# Shaping an antibody against human RBM26

The target, from human RNA-binding protein 26 (RBM26): TKLELRKVPPELNNISKLNEHFSRFGTLVNLQVAYNGDPEGALIQFATYEEAKKAISSTEAVLNNRFIKVYWHRE

The starting antibody Fv: VH: QVQLQESGAGLVKPSETLSLTCGVAGGSFSGYYWSWIRQPPGKGLEWIGEIYHSGSTNYNPSLKSRVTISVDTSKSQFSLKLSSVTAADTAVYYCARLGYSYFPSWGYFDYWGQGTLVTVSS VL: DIQMTQSPSILSASVGDRVTITCRASQSISDWLAWYQQKPGKAPTLVIYDASSLESGVPSRFSGTESGTEFTLTISSLQPDDFATYYCQQYDSYPLTFGQGTKLEIK

Here is the predicted structure of the unmutated complex.
Amino acid sequence: TKLELRKVPPELNNISKLNEHFSRFGTLVNLQVAYNGDPEGALIQFATYEEAKKAISSTEAVLNNRFIKVYWHRE
Amino acid sequence: QVQLQESGAGLVKPSETLSLTCGVAGGSFSGYYWSWIRQPPGKGLEWIGEIYHSGSTNYNPSLKSRVTISVDTSKSQFSLKLSSVTAADTAVYYCARLGYSYFPSWGYFDYWGQGTLVTVSS
Amino acid sequence: DIQMTQSPSILSASVGDRVTITCRASQSISDWLAWYQQKPGKAPTLVIYDASSLESGVPSRFSGTESGTEFTLTISSLQPDDFATYYCQQYDSYPLTFGQGTKLEIK
């Protein structure tokens, strides 16, 4: 249910911007910026797998930046 | 197969606005980014900008003040307007689709129109 | 902006030769590089994406490799259809930028 972002421009890597984009796909239960000490990293957690799958499968660019990378989070 | 076709006037006067339309056939318009790229005669390629079917745009900063890209999803078309043109804007203009791969996703161009030469001259 | 510098600018070769074309990025771009082939009067066509992935329908004699910020397009046995201008293009960040091109011509 967790997605990891990389290469988020630091000026866009904030909770307001990320919530604005990702809440379209479902209910967010966790949202962390500068994830794991990476100023360009973020963690997005949805309430369900289907919502997370919808988000990672979307062709719409995160924060209108096609170079932000979205991965399934691995523990 | 996706097919792209540029159309518009091939001759534009200096200081006026260059206007082109790209029609998209043979595939889905929704869910993709669509781009304009130009090539001055005998020279290399320059990315002008892109648009998503929702209307969201990204432009090359070198051209941003003069460029407008728009979309008409009902017609599967997108367009380019480049204002205040000079002889330096003479080029072959291509429309293209950004490729989407499962991982990683965007940024290369998998389908191109045939290109249309636009000459800026008195 | 990320500058993409291609070498050589012109490469003369014969049918059957193994040829290599190099593209250097001004900074790290990971694997986010494509190669295009363009014939006179025609639009570019995609050959390689993600540095080394062969586009569907492209002959297997084409391959791409990378080392750091240096990317190489290789044609293992040059065919008459391969004489064209080749461009690399990075998609690591905006704006999208192309190399200046390498013209591959018959010797």
């Amino acid at each position: 249910t967790k997605l990891e972002l990389r290469k988020v421009p630091p000026e866009l890597n904030n909770i307001s911007k990320l919530n604005e984009h990702f809440s379209r796909f479902g209910t967010l239960v966790n949202l962390q910026v500068a994830y794991n000490g990476d100023p360009e990293g973020a963690l997005i957690q949805f309430a369900t797998y289907e919502e997370a799958k919808k988000a990672i499968s979307s062709t719409e660019a995160v924060l209108n930046n096609r170079f932000i990378k979205v991965y399934w989070h691995r523990e | 197969q996706v097919q792209l076709q540029e159309s518009g006037a091939g001759l534009v006067k200096p200081s006026e606005t260059l206007s082109l339309t790209c029609g998209v056939a043979g595939g889905s318009f929704s869910g993709y980014y669509w781009s304009w790229i130009r090539q001055p005669p005998g020279k290399g390629l320059e990315w002008i900008g892109e648009i998503y079917h929702s209307g969201s745009t990204n432009y090359n900063p070198s051209l941003k003040s003069r460029v407008t890209i728009s979309v008409d999803t009902s017609k599967s078309q997108f367009s380019l307007k480049l204002s205040s043109v000079t002889a330096a804007d003479t080029a072959v203009y291509y429309c293209a689709r950004l490729g989407y791969s499962y991982f990683p996703s965007w940024g290369y161009f998998d389908y191109w129109g045939q290109g249309t030469l636009v000459t800026v001259s008195s | 902006d990320i500058q993409m510098t291609q070498s050589p600018s012109i490469l003369s070769a014969s049918v059957g030769d193994r040829v290599t074309i190099t593209c250097r990025a001004s900074q790290s771009i990971s694997d986010w590089l494509a190669w295009y082939q363009q014939k006179p009067g025609k639009a570019p066509t995609l050959v390689i994406y993600d540095a080394s992935s062969l586009e569907s329908g492209v002959p297997s004699r084409f391959s791409g490799t990378e080392s750091g910020t240096e990317f190489t397009l290789t044609i293992s046995s040059l065919q008459p259809d391969d004489f064209a201008t080749y461009y690399c293009q990075q998609y690591d960040s905006y704006p999208l930028t192309f190399g200046q091109g390498t013209k591959l011509e018959i010797k």

The site lies mostly in loops of the target, which supply Lys7, Glu40, Ala61, Asn64, Asn65, Arg66 and Phe67, while a strand adds Lys69. It is a largely polar surface, with charges of both signs and an aromatic ring. Residues are numbered sequentially along each chain, not by an antibody convention.

All structures and outcomes here are computed, so every effect on binding is a prediction and not a measurement. Each candidate is made from the template, the best design so far, and compared with it. The first template is the starting antibody, which the model cannot place reliably on the target.

## CDR-L1 and the heavy-chain loops

Candidate 1, heavy-chain Pro104Gly + light-chain Asp31Ser, fares as poorly as the template in the prediction. Glycine should loosen CDR-H3, and serine removes a negative charge from CDR-L1, but the antibody still has no settled position.

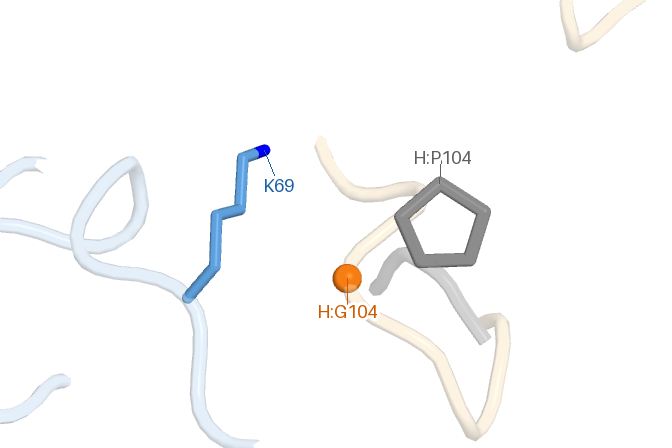
Heavy-chain Pro104Gly is shown with target Lys69, with the old side chain in gray, the new in orange and the target in blue. Each close-up shows one of several predicted models, with close polar atoms joined by dashes; the description keeps to bonds found in a majority of the models.

Candidate 2, light-chain Ser30Asp + Asp31Ser, leaves the prediction just as poor. The pair shifts a carboxylate one place along CDR-L1, and no dependable interface emerges.

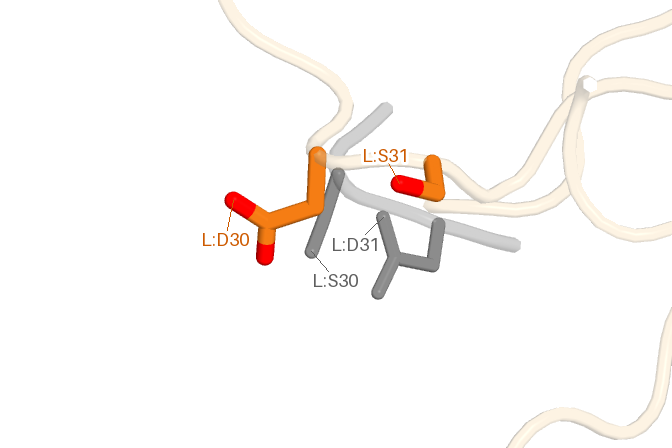
Light-chain Ser30Asp + Asp31Ser is shown, with no target residue near enough to draw.

Candidate 3, heavy-chain Ser54Arg + light-chain Asp31Ser, comes out ahead in the prediction and becomes the template. Its placement remains uncertain, so contacts cannot explain the gain. Asp31Ser brings no improvement with its earlier partners, which hints at the long, positive arginine in CDR-H2, but neither edit is tested alone.

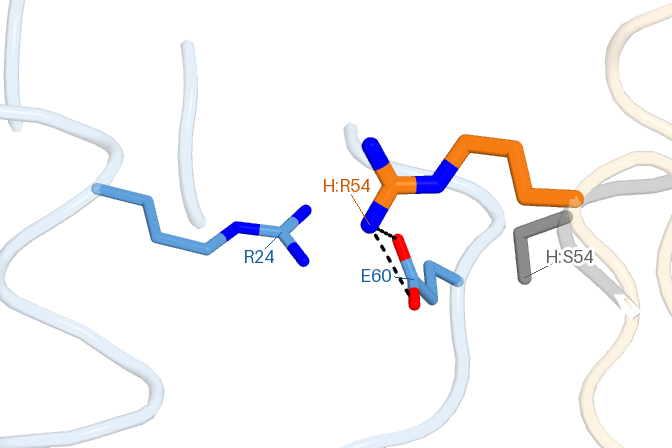
Heavy-chain Ser54Arg is shown with target Arg24 and Glu60.

For candidate 4, heavy-chain Tyr52Leu, the predicted effect is about neutral, and the template stays. Trading this CDR-H2 ring for a branched aliphatic group seems to matter little while neither version docks consistently.

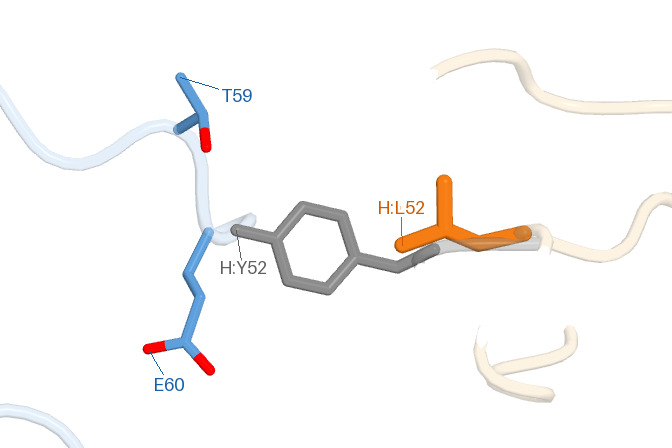
Heavy-chain Tyr52Leu is shown with target Thr59 and Glu60.

Candidate 5, heavy-chain Arg54Ser + Phe103Ile, is slightly less likely to bind, by the model. It gives up both the new arginine and a CDR-H3 ring. There are no trustworthy contacts to compare, and either loss could be responsible.

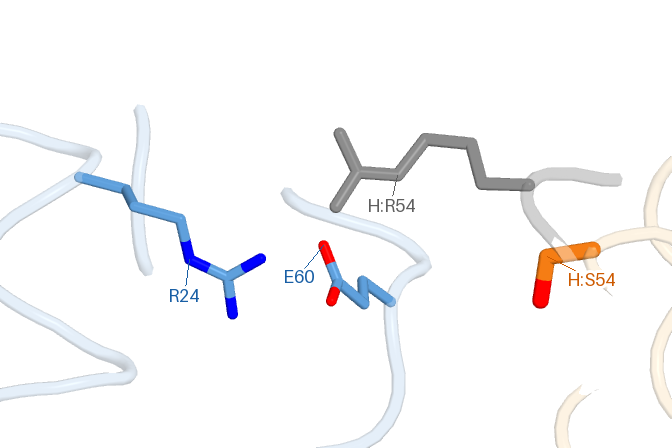
Heavy-chain Arg54Ser is shown with target Arg24 and Glu60.

## CDR-H3, CDR-L3 and their neighbors

Candidate 6, heavy-chain Arg54Lys + Leu98Glu + Ser105Asp, comes out roughly level in the prediction and is not kept. Lysine preserves the positive charge at position 54, while CDR-H3 gains acidic groups. These might seem suited to a site bearing lysine and arginine, yet the model still finds no clear way to dock the antibody.

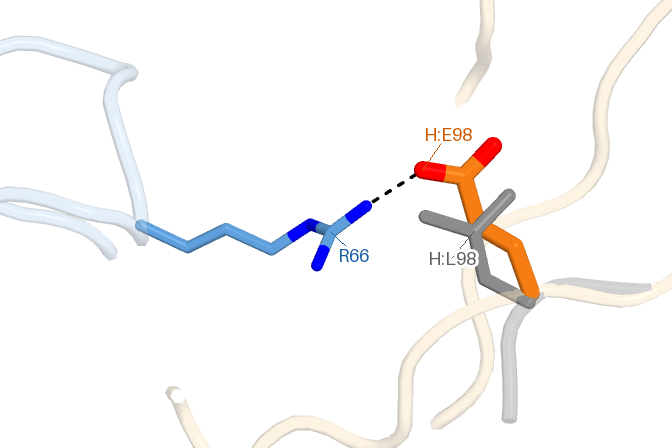
Heavy-chain Leu98Glu is shown with target Arg66, the old binder laid onto the new pose.

Candidate 7, heavy-chain Arg54Ser + light-chain Tyr94Trp, falls behind in the prediction. Neither structure is certain enough to show why. The bulkier indole may fit poorly in CDR-L3, but losing the arginine could also contribute.

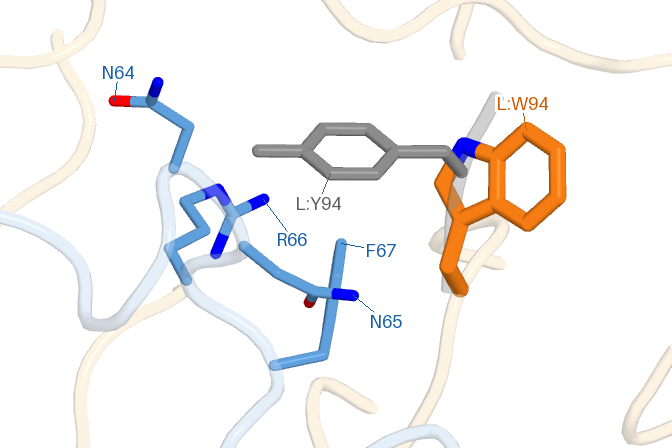
Light-chain Tyr94Trp is shown with target Asn64, Asn65, Arg66 and Phe67.

Candidate 8, heavy-chain Leu98Ser + Phe103Tyr, is predicted to stabilize the complex, and both edits enter the template. For the first time, the antibody takes a defined position. Heavy-chain Ser98 hydrogen-bonds to target Arg66, whereas heavy-chain Tyr103 makes no lasting contact with the target. A plausible reading is that serine leaves room for the arginine and offers it an oxygen, which leucine cannot do. The edits arrive together, however, and the tyrosine may help by shaping the loop.

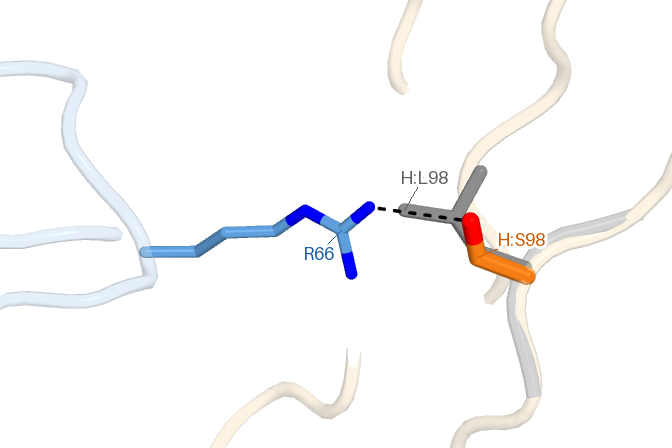
Heavy-chain Leu98Ser is shown with target Arg66, the old binder laid onto the new pose.

With candidate 9, heavy-chain Tyr33Gln + light-chain Tyr94Met, the predicted effect is strongly negative. In the template, heavy-chain Tyr33 of CDR-H1 rests against target Arg66, and light-chain Tyr94 lies against target Asn65 and Phe67. After the edits, the defined placement is gone. Flat, rigid rings probably provide surfaces that flexible glutamine and methionine cannot, though the cost of each edit is unknown.

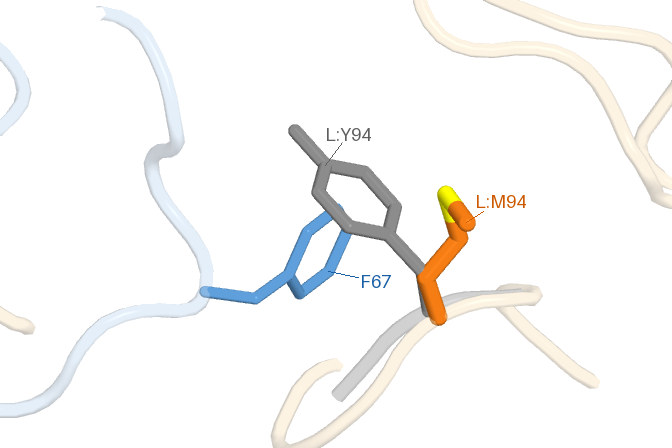
Light-chain Tyr94Met is shown with target Phe67, the old binder laid onto the new pose.

Candidate 10, heavy-chain Arg54Ser + Ser98Glu + Tyr103Phe, is far less likely to bind, by the model. Of the replaced residues, only Ser98 steadily touches the target, through its hydrogen bond to Arg66. Glutamate could in principle form a salt bridge there, but the docking becomes unreliable, perhaps because its side chain is too long.

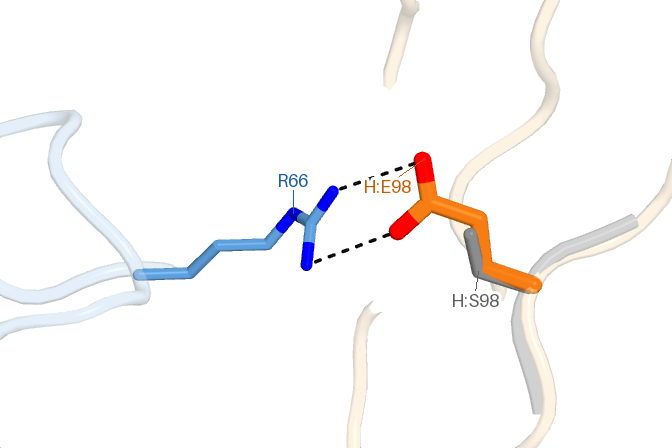
Heavy-chain Ser98Glu is shown with target Arg66, the old binder laid onto the new pose.

Candidate 11, heavy-chain Arg54Ser + Ser98Leu + Tyr103Phe, comes out far behind in the prediction. Restoring the starting heavy chain removes the hydroxyl that meets target Arg66, and no clear interface survives. The remaining edit, light-chain Asp31Ser, is evidently not enough to establish one.

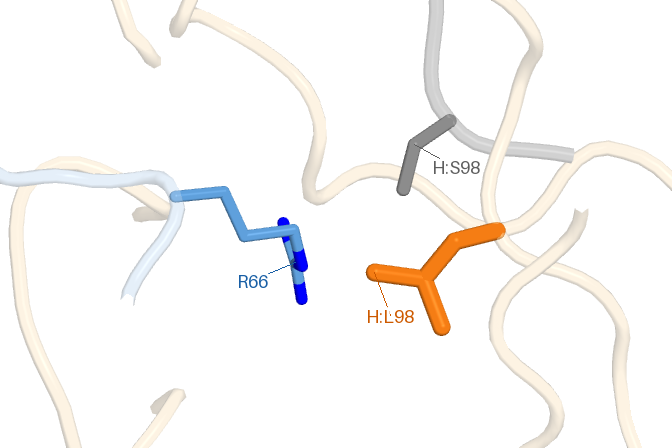
Heavy-chain Ser98Leu is shown with target Arg66.

For candidate 12, heavy-chain Arg54Ser + Ser98His + Tyr103Phe, the predicted effect is probably negative. The serine's bond to target Arg66 again gives way to an uncertain placement. Histidine can form hydrogen bonds, but its ring may be too large to stand in for serine.

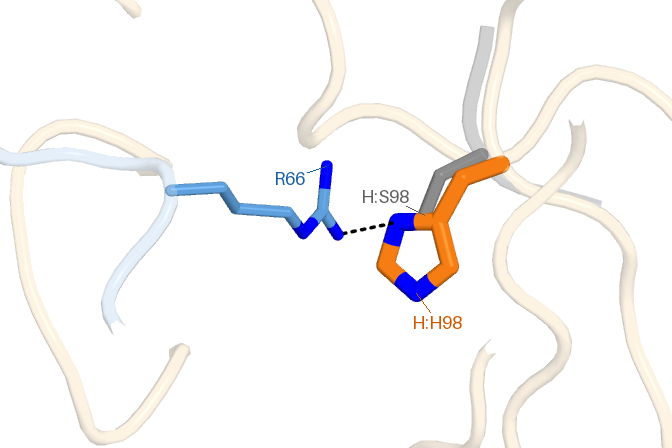
Heavy-chain Ser98His is shown with target Arg66.

Candidate 13, heavy-chain Arg54Ser + Ser98Leu + Tyr103Leu, is predicted to destabilize the complex greatly, so candidate 8 remains the template. The bond to target Arg66 and the defined docking are lost, just as with phenylalanine at position 103. Candidates 10 to 13 fit a preference for a small polar residue at heavy-chain position 98, but each also removes Arg54 and Tyr103, so none isolates it.

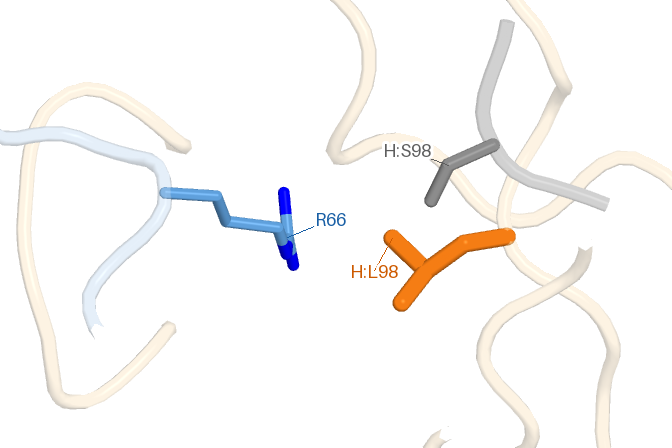
Heavy-chain Ser98Leu is shown with target Arg66.

## The light-chain side of the interface

Candidate 14, light-chain Ser30Asp + Ser93Arg, is more likely to bind, by the model, and becomes the template. Before the edits, light-chain Ser30 has no persistent target contact, and Ser93 only grazes target Phe67. Now Asp30 forms a salt bridge with target Lys7, and Arg93 forms another with target Glu40. Elsewhere, light-chain Asp92 settles against target Lys7, and heavy-chain Ser105 gains a hydrogen bond to target Lys69.

Matching opposite charges probably explains the gain, although the edits are not separated. Ser30Asp also appears in candidate 2 without benefit, so it may need Arg93 or an already positioned antibody to be useful.

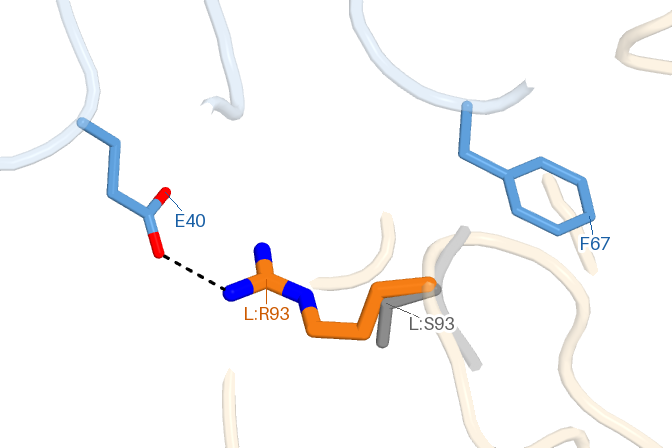
Light-chain Ser93Arg is shown with target Glu40 and Phe67.

## The middle of CDR-H3

Candidate 15, heavy-chain Tyr100Phe + Pro104Thr, leaves the prediction about unchanged and is not carried forward. Phe100 leans on target Arg66, where Tyr100 has no regular target contact. Thr104, however, loses the backbone hydrogen bond that Pro104 makes to that arginine.

Nearby, heavy-chain Gly99 gains a backbone hydrogen bond to target Arg66, and heavy-chain Tyr102 meets target Ile56 and hydrogen-bonds to target Ser57. Heavy-chain Ser105 lets go of target Lys69. The loop appears to exchange one set of contacts for another of similar worth.

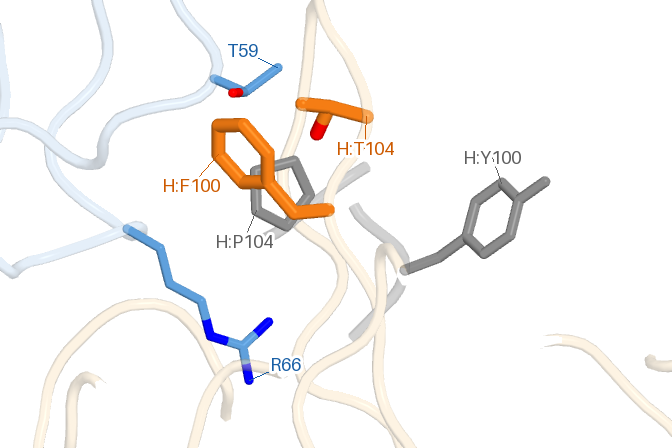
Heavy-chain Tyr100Phe + Pro104Thr is shown with target Thr59 and Arg66.

## The interface as a whole

The best design overall is candidate 14: VH: QVQLQESGAGLVKPSETLSLTCGVAGGSFSGYYWSWIRQPPGKGLEWIGEIYHRGSTNYNPSLKSRVTISVDTSKSQFSLKLSSVTAADTAVYYCARSGYSYYPSWGYFDYWGQGTLVTVSS VL: DIQMTQSPSILSASVGDRVTITCRASQSIDSWLAWYQQKPGKAPTLVIYDASSLESGVPSRFSGTESGTEFTLTISSLQPDDFATYYCQQYDRYPLTFGQGTKLEIK

It carries heavy-chain Ser54Arg + Leu98Ser + Phe103Tyr and light-chain Ser30Asp + Asp31Ser + Ser93Arg. It comes out far ahead of the starting antibody in the prediction, and its interface is modeled with moderate confidence.

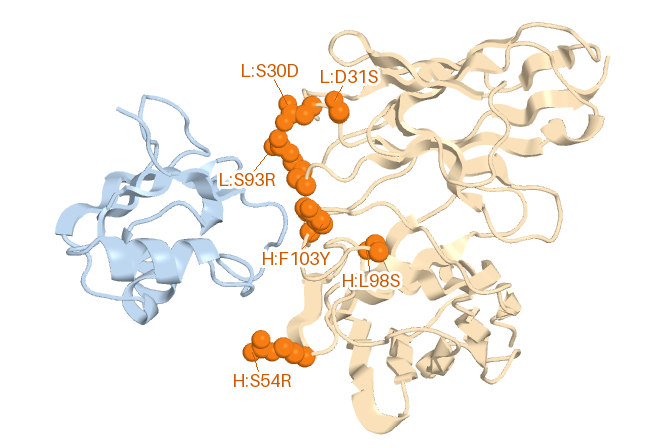
The whole final complex is shown with the target in pale blue, the binder in pale orange and the side chains that differ from the start as orange spheres.

The predictions favor a binder that surrounds target Arg66. The heavy chain does this with an aromatic ring at Tyr33, a salt bridge from Glu50, a small hydroxyl side chain at Ser98 and backbone hydrogen bonds from Pro104 and Trp106. Heavy-chain Thr57 and Asn58 add hydrogen bonds to target Asn64, as heavy-chain Ser105 does to target Lys69.

On the light chain, the predictions favor Tyr94 against target Asn65 and Phe67, with nonpolar Leu96 also covering that ring. Complementary charges extend the interface, with acidic Asp30 and Asp92 facing target Lys7 and basic Arg93 facing target Glu40. Several of these roles rest on the modeled structure alone.

The predictions argue against larger side chains at heavy-chain position 98, even acidic ones, and against replacing heavy-chain Tyr33 and light-chain Tyr94 together with flexible residues. Heavy-chain Arg54 and Tyr103 are also worth keeping despite their lack of steady contacts, since every candidate that returns the first to serine or replaces the second comes out behind, or probably behind, in the prediction.